User: My target is a DUF4387 domain-containing protein, and my binder is an antibody Fv. Where do they meet?

Target: MRLEDLCAVCRSKNAGPFLITLDMIFKDPAAYGVVAAGRLITRELVADRYRIPPDDVVAIEYIDGLNAVKASYKRRVPAGSPGDPDCYGMNQEAPLLDISFPAELFNR

Starting design: VH: EVQLVESGGGLVQPGGSLRLSCATSGFTFSDYWMSWVRQAPGKGLVWIGEVSPTGGFINYTPSLKDQFTISRDNAKNTLYLQMNSLRAEDTAVYYCTRGKSELPSAAFRNFKYWGQGTLVTVSS VL: DIQMTQSPSSLSASVGDRVTITCRASQDISFFLNWYQQKPGKAPKLLIYYADYLQSGVPSRFSGSGSGTDFTFTISSLQPEDIATYYCQQSLRRPWTFGQGTKLEIK

Here is the predicted structure of the unmutated complex.
């Protein structure tokens, strides 16, 4: 089960010049329930997928009322700098979209 | 094929130190969380701790964390366990293990791959 | 820490018997539970993951069930090669804790 297939919305945006926020809003409350119970989205996962230091992952928040997970991390390349392929922090969700979870987790 | 081979076990005096190694092959070692688990003779399995693919995260069973240090050398595809201030109750077979998946969350600590174990005996 | 308690600690059964082992978690672990078989002198072997999924290559006589705090491991028809100690292990929260084990013997 790819994260892209589980989410109604999976997107990024800047939260100031030095932070990116990743929003993952799940299609199915039951799928969100599995993700939240198992804490499947972790600081370690985000740090690994985005190739950033663990301490640069500022927060992982599970928002039960919205069936959502919110991840915030520090940019490696400041917004608008010469090495920035996306100065507004849009389209940073691609590393998340490639995450695959075992389908057995969701066939309960 | 995934292989894990522990070494460095043996007889050690109480209060002594020992470093265990786990040589790995058949998979991209630098992609996986690795764990140590021990088993005292005639007793159950105790998870000691784990280390992330890059070494950036290290977690321990709380009662063991002051005595053991887990590290890895990705250039040598080797996992390490440094054991200090050893006591008789640390006598056990020590296993290195890897989960089914490279993913870091709890759901993926299904320990599919185990080494043969190395015996550590702490005795005067 | 989440404590895992197995019952019974040991049992004897005859070839062909149905064998049942239980595992209780000290708190709700959903379905994040694994079962292992360990034969004398060998490393543990993963049999079942996510409470009821059979690991590839494991005979269909092995099964698991349960969720929350109470879990069951079953051998539908005991075979001589099933002599082993069986362990449950939770994978919900660190530290990853095991049950104390159930030693299974053939009469």
């Amino acid at each position: 089960m790819r994260l892209e297939d589980l989410c109604a919305v999976c997107r990024s945006k800047n939260a100031g010049p030095f932070l990116i926020t990743l929003d993952m809003i799940f299609k199915d409350p039951a799928a969100y329930g599995v993700v939240a119970a198992g804490r499947l989205i972790t600081r370690e996962l985000v740090a690994d997928r985005y190739r950033i230091p663990p301490d640069d992952v500022v927060a992982i928040e599970y928002i039960d009322g919205l069936n959502a997970v919110k991840a915030s991390y520090k940019r490696r390349v400041p917004a608008g700098s010469p090495g920035d392929p996306d100065c507004y922090g849009m389209n940073q969700e691609a590393p998340l979209l490639d995450i695959s979870f075992p389908a057995e987790l969701f066939n309960r | 094929e995934v292989q894990l081979v522990e070494s460095g076990g043996g007889l050690v005096q109480p209060g002594g130190s020992l470093r265990l190694s786990c040589a790995t092959s058949g998979f991209t070692f630098s992609d996986y969380w690795m764990s140590w688990v021990r088993q005292a003779p005639g007793k159950g399995l105790v998870w000691i701790g784990e280390v992330s693919p890059t070494g950036g995260f290290i977690n321990y069973t709380p009662s063991l964390k002051d005595q053991f240090t887990i590290s890895r050398d990705n250039a040598k595809n080797t996992l390490y366990l440094q054991m200090n201030s050893l006591r008789a109750e640390d006598t056990a077979v020590y296993y290195c293990t890897r989960g089914k998946s490279e993913l870091p969350s709890a759901a993926f600590r299904n320990f599919k791959y185990w080494g043969q174990g190395t015996l550590v005996t702490v005795s005067s | 820490d989440i404590q895992m308690t197995q019952s019974p600690s040991s049992l004897s059964a005859s070839v062909g018997d149905r064998v049942t082992i239980t595992c209780r978690a000290s708190q709700d672990i959903s379905f994040f539970l694994n079962w292992y078989q360990q034969k004398p002198g060998k490393a543990p072997k993963l049999l079942i993951y996510y409470a009821d999924y059979l690991q590839s290559g494991v005979p269909s006589r092995f099964s698991g069930s349960g969720s929350g705090t109470d879990f069951t491991f079953t051998i539908s028809s005991l075979q001589p090669e099933d002599i082993a100690t069986y362990y449950c292990q939770q994978s919900l929260r660190r530290p990853w804790t095991f049950g104390q084990g159930t030693k299974l013997e053939i009469k």

Advisor: With each chain numbered sequentially, the heavy chain covers a hydrophobic patch of target L40, L45, F101, P102 and L105, and reaches target E44. The light chain meets target V34, A37, G38, E104, L105, N107 and R108. All structures and binding changes here are computed, and none is confirmed by measurement.

User: Is heavy-chain W33Y+S101E predicted to make the binder stick better?

Advisor: Yes, predicted binding improves. In CDR-H1, W33 rests against target E44, whereas tyrosine's hydroxyl hydrogen-bonds to it. In CDR-H3, the longer E101 reaches target P102, where serine has no steady contact. Either swap could be responsible, and both enter the working design.

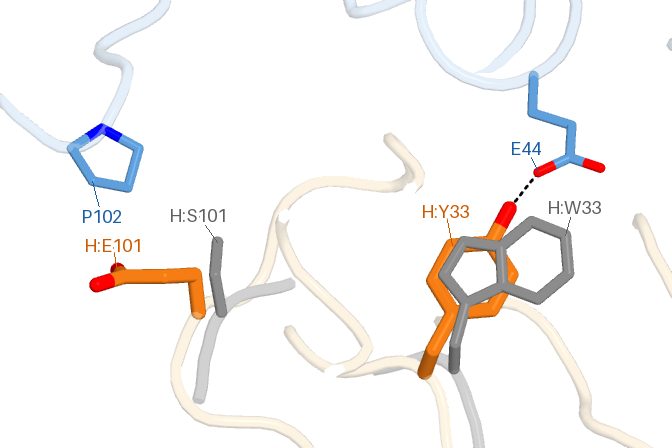
Heavy-chain W33Y+S101E near target E44 and P102, with old side chains gray, new ones orange and target residues blue. These views use one predicted model apiece and draw its polar contacts as dashes; the text follows the consensus of the predictions, so the two can differ.

User: Does heavy-chain N59Y + light-chain Y50L weaken the modelled interaction?

Advisor: No, it is predicted to be essentially unaffected. Heavy-chain Y59 keeps asparagine's hydrogen bond to target E44 and adds packing, though heavy-chain Y33 and P104 lose their contacts there. Light-chain L50 preserves tyrosine's contacts with target E104, L105 and R108, suggesting the ring is dispensable. Neither swap is kept.

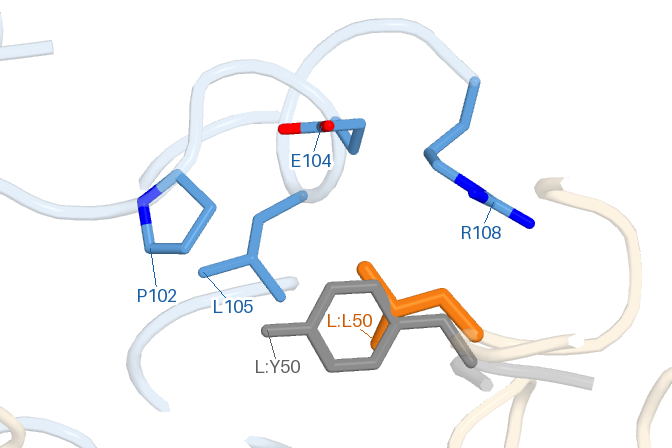
Light-chain Y50L near target P102, E104, L105 and R108.

User: What's the binding outcome of heavy-chain Y33L+F108D?

Advisor: A large predicted reduction, so the working design stands. Leucine cannot supply the hydrogen bond to target E44. Aspartate gives up phenylalanine's packing against target F101 and P102 and only grazes target L40 and L105. A charge is probably costly on such a greasy surface.

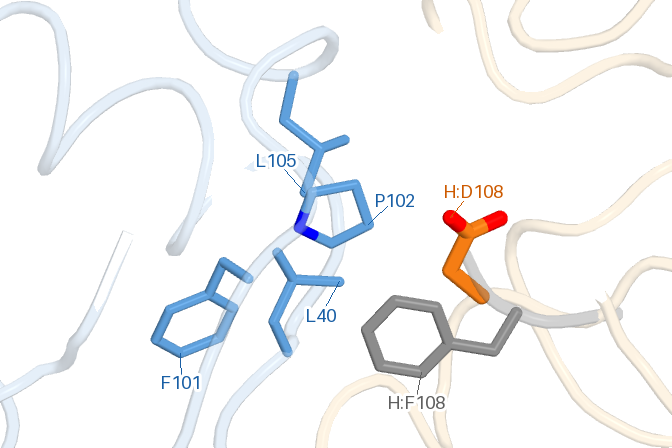
Heavy-chain F108D near target L40, F101, P102 and L105.

User: Is heavy-chain F108I + light-chain Y50R expected to improve binding?

Advisor: No, predicted binding is far worse, and both are dropped. Isoleucine touches target P102 and L105 but loses phenylalanine's contact with target F101. Arginine forms a salt bridge to target E104, while light-chain Y49 stops packing there. The new charge pair may not repay the lost aromatic contacts.

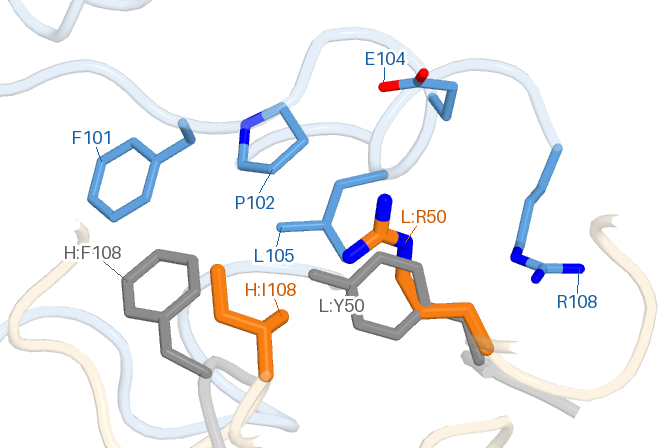
Heavy-chain F108I + light-chain Y50R near target F101, P102, E104 and L105.

User: Does heavy-chain Y33R+S105T + light-chain Y49E weaken the computed interaction?

Advisor: Yes, it is predicted to weaken greatly, so none is kept. Beforehand, these positions touch target E44, L40 and E104, respectively. The variant has no reliable modelled placement, so repulsion between the new glutamate and target E104 is only a guess.

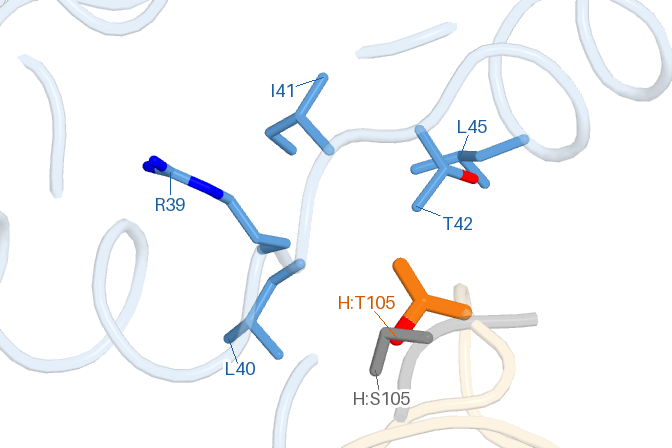
Heavy-chain S105T near target R39, L40, T42 and L45.

User: What happens to binding with heavy-chain N59T+R109N?

Advisor: A large predicted drop, leaving the working design unchanged. N59 in CDR-H2 hydrogen-bonds to target E44, which R109 in CDR-H3 brushes. The swaps may remove polar support for that acid, but the new complex is too uncertain to tell.

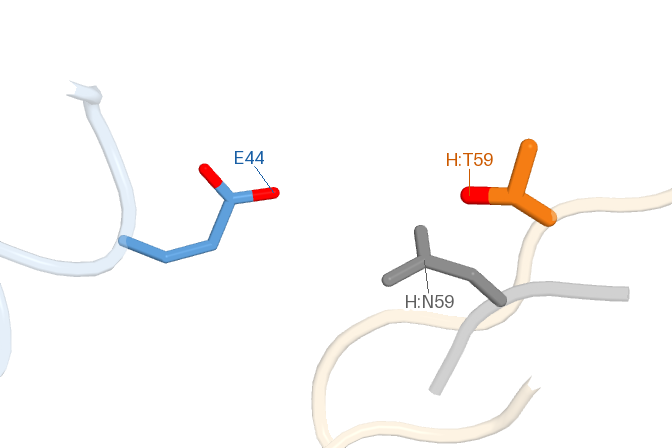
Heavy-chain N59T near target E44.

User: Is heavy-chain T54N + light-chain R94Y predicted to bind more tightly?

Advisor: No, predicted binding worsens, and neither stays. Heavy-chain position 54 loses a faint touch on target D48, and the CDR-L3 tyrosine cannot replace arginine's salt bridge to target E44. Heavy-chain Y33 and P104 also let go of that glutamate, so the combined loss may be what matters.

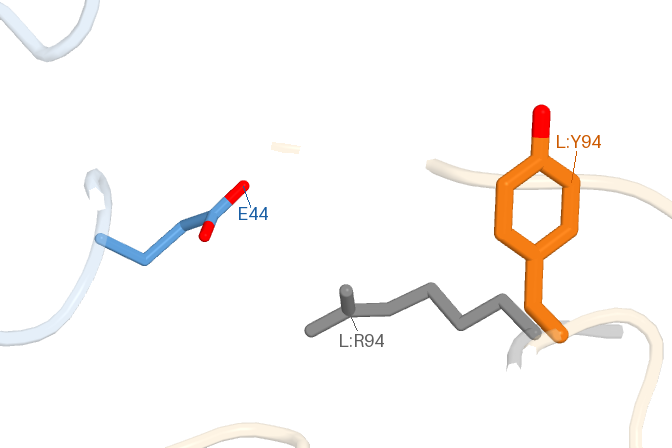
Light-chain R94Y near target E44.

User: Does heavy-chain G56L + light-chain L92S loosen the modelled interaction?

Advisor: Yes, it is expected to weaken, so both are set aside. Glycine skims target P54, and the bulkier leucine adds only glancing contacts with target D48 and I52. On the light chain, L92 brushes target A37 and G38, and serine only A37. These small changes don't clearly explain the result.

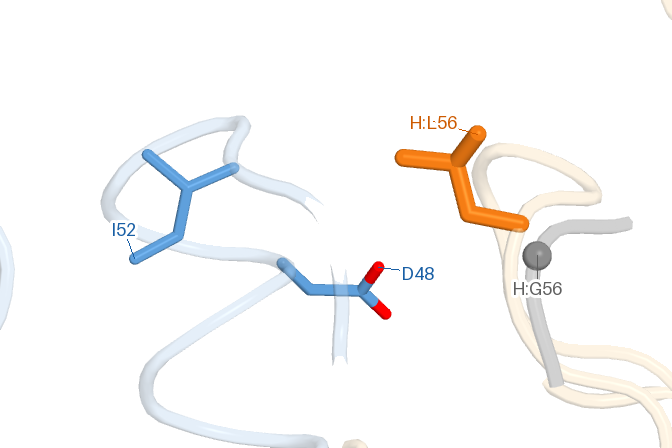
Heavy-chain G56L near target D48 and I52.

User: What's the outcome of light-chain F31W+F32L?

Advisor: A large reduction in predicted binding, so both CDR-L1 phenylalanines stay. F31 lies against target V34, L105 and R108, and F32 against target A37 and G38. Enlarging one ring and removing the other may spoil the fit, though no dependable structure emerges to show it.

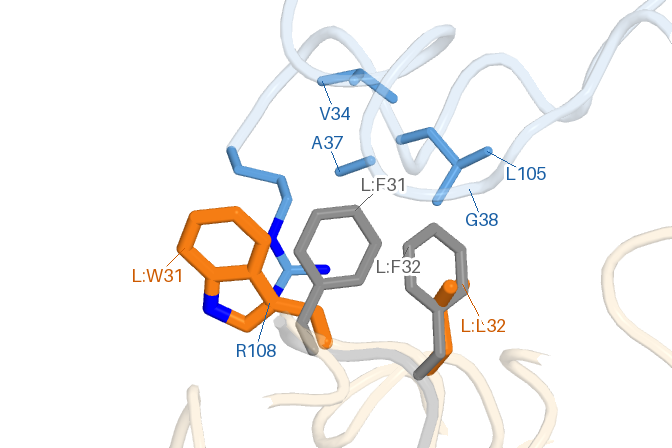
Light-chain F31W+F32L near target V34, A37, G38, L105 and R108.

User: Is heavy-chain G99P+N110Q + light-chain L92M expected to stick better?

Advisor: Yes, computed binding improves, and all three join the working design. Flexible methionine settles against target A37, which leucine only brushes. Neither heavy-chain position has steady target contact before or after, though proline may stiffen CDR-H3. New hydrogen bonds reach the target backbone, from heavy-chain S105 to G38 and R39 and from light-chain R93 to A37, while light-chain R94 loses its salt bridge. This trial cannot credit any single swap.

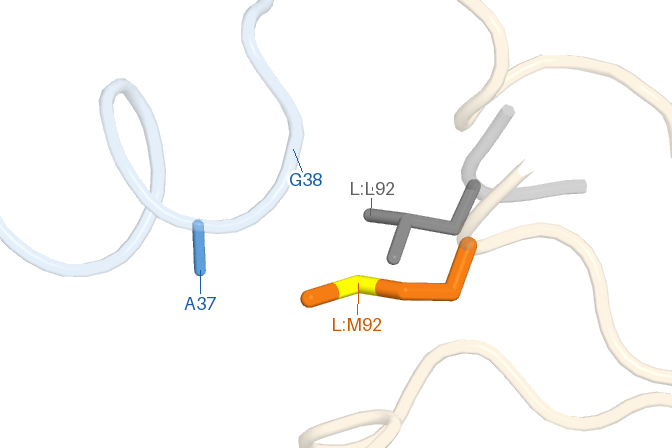
Light-chain L92M near target A37 and G38.

User: Does heavy-chain P53K+E102R + light-chain R94I weaken predicted binding?

Advisor: No, the prediction hardly moves, and the working design stays as it is. Lysine trades proline's faint touch on target E44 for a salt bridge to target D48, while the other two positions remain without steady contact. Heavy-chain S105 shifts its backbone bonding from target G38 and R39 to L40, so gains and losses may cancel.

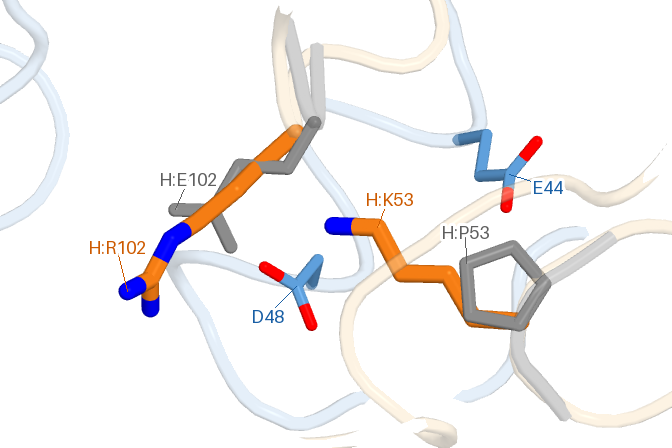
Heavy-chain P53K+E102R near target E44 and D48.

User: How does binding respond to heavy-chain Y33W+S105Y?

Advisor: With a predicted reduction, so neither is kept. Tryptophan still touches target E44 but loses the hydrogen bond. Y105 lies against target I99 and F101, abandoning serine's contacts with target G38, R39 and L40. Its ring is probably too large to sit where serine does.

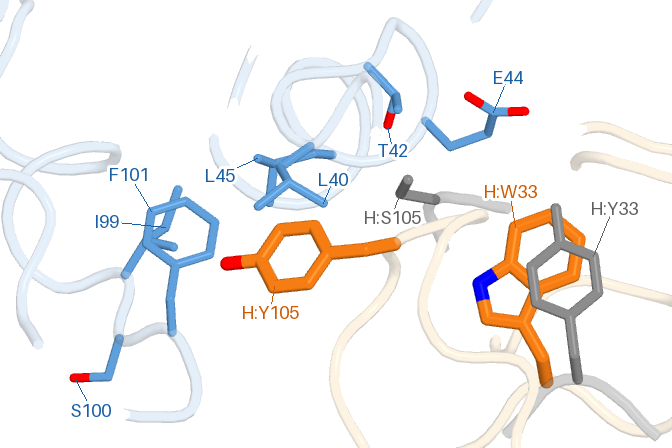
Heavy-chain Y33W+S105Y near target L40, E44, I99 and F101.

User: Does light-chain Y53T+M92Y improve modelled binding?

Advisor: No, it is predicted to worsen, and both are discarded. In CDR-L2, threonine still meets target E104 but seems too short for tyrosine's packing on target R108 and hydrogen bond to the target N107 backbone. Y92 only skims target A37, where methionine packs.

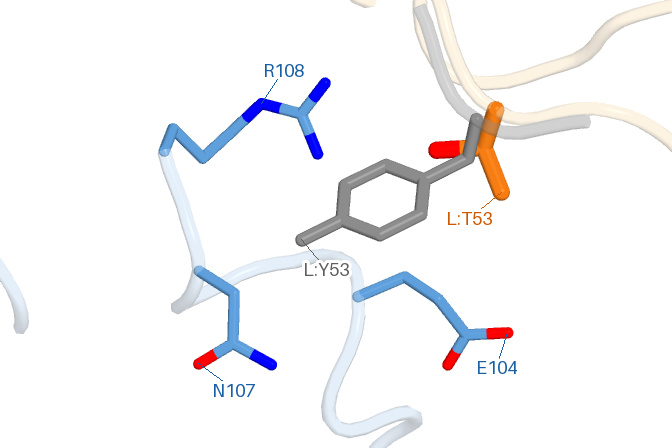
Light-chain Y53T near target E104, N107 and R108.

User: Is light-chain I29V+W96I expected to weaken the interaction?

Advisor: No, the predicted interaction tightens, and both swaps enter the working design. These CDR-L1 and CDR-L3 positions have no steady target contact before or after, so contacts don't explain the gain. Smaller side chains might let the loops settle differently.

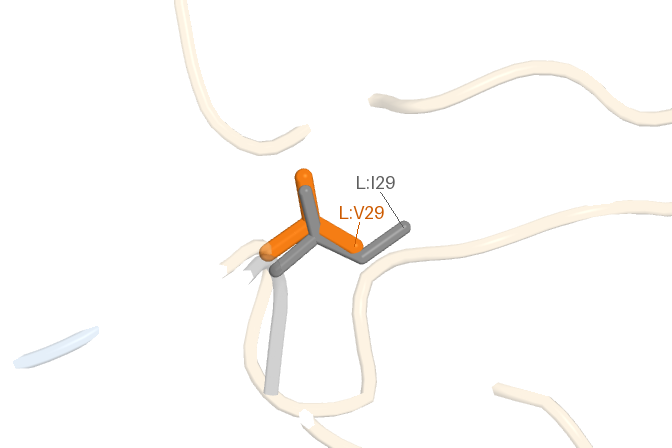
Light-chain I29V, with no target residue close enough to draw.

User: What's the binding outcome of heavy-chain E101W + light-chain Y53N?

Advisor: No meaningful predicted shift, so neither is adopted. Tryptophan rests on target P102 as glutamate does, suggesting that contact needs no charge. Asparagine keeps tyrosine's contact with target E104 but loses the bond to target N107, and light-chain Y50 stops packing against target E104.

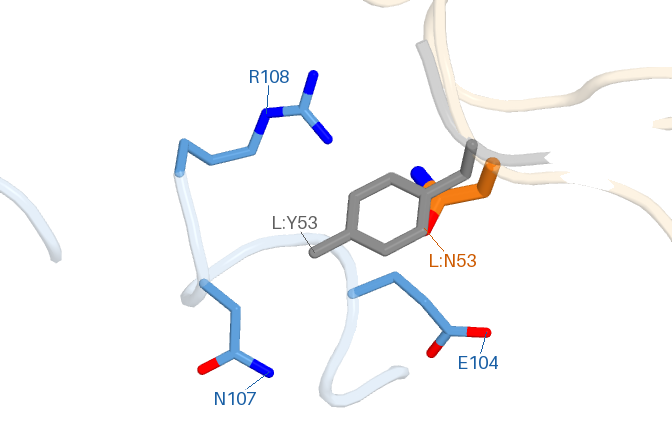
Light-chain Y53N near target E104, N107 and R108.

User: Is heavy-chain L103Q+S105R predicted to make the binder hold better?

Advisor: No, computed binding is far worse, and both are dropped. Polar glutamine loses leucine's packing against target F101 and only grazes target L45. Arginine exchanges serine's backbone bonds for contacts with target S100, F101 and P102, while heavy-chain F108 loses the latter two. The long side chain may crowd that ring off the patch.

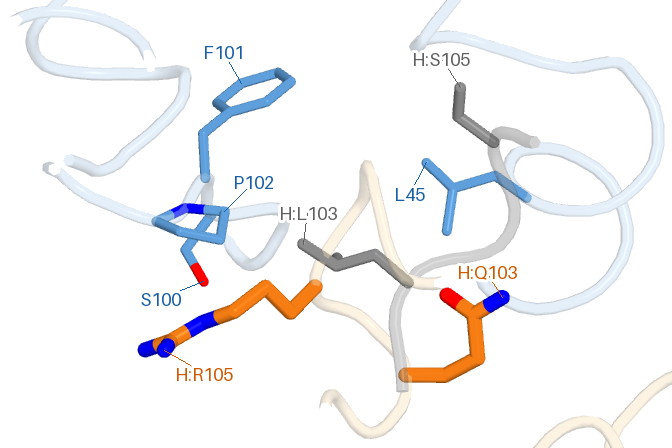
Heavy-chain L103Q+S105R near target L45, S100, F101 and P102, with the old binder laid onto the new pose.

User: Which design comes out best overall?

Advisor: The one carrying heavy-chain W33Y+G99P+S101E+N110Q and light-chain I29V+L92M+W96I. It is predicted to bind far better than the start, with a confidently modelled interface.

Final design: VH: EVQLVESGGGLVQPGGSLRLSCATSGFTFSDYYMSWVRQAPGKGLVWIGEVSPTGGFINYTPSLKDQFTISRDNAKNTLYLQMNSLRAEDTAVYYCTRPKEELPSAAFRQFKYWGQGTLVTVSS VL: DIQMTQSPSSLSASVGDRVTITCRASQDVSFFLNWYQQKPGKAPKLLIYYADYLQSGVPSRFSGSGSGTDFTFTISSLQPEDIATYYCQQSMRRPITFGQGTKLEIK

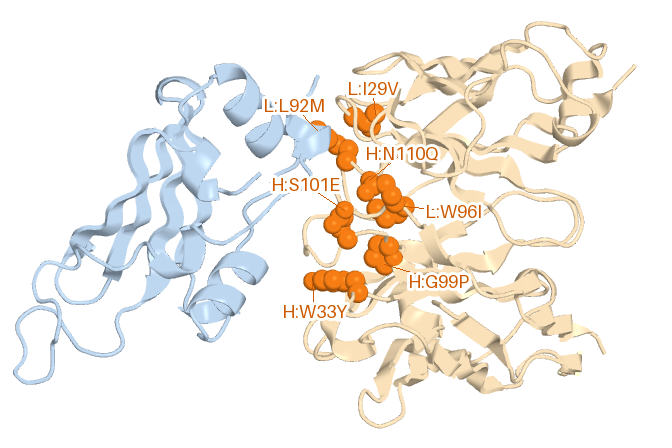
The whole final complex, with the target pale blue, the binder pale orange and side chains that differ from the start as orange spheres.

User: What does this target want from a binder?

Advisor: Every trial combines swaps, so preferences at single positions are inferences. The predictions favor hydrophobic heavy-chain L103, P104 and F108 over target L40, L45, F101, P102 and L105, with a small hydrogen-bonding serine at heavy-chain 105 beside the target backbone. Heavy-chain F57 covers target E44 and P54. Tyrosine is favored at heavy-chain 33, although its bond to target E44 is not among the final model's steady contacts.

On the light chain, they favor aromatic F31 and F32 and flexible M92 around target V34, A37 and G38. Light-chain Y49, Y50 and Y53 surround target E104, with some tolerance at the latter two, and acidic light-chain D52 pairs with target R108.

The predictions disfavor designs with polar or charged replacements at heavy-chain 103 and 108, bulk at heavy-chain 105, or several contacts lost around target E44 at once. An added salt bridge does not ensure a predicted gain, especially when packing is lost alongside it.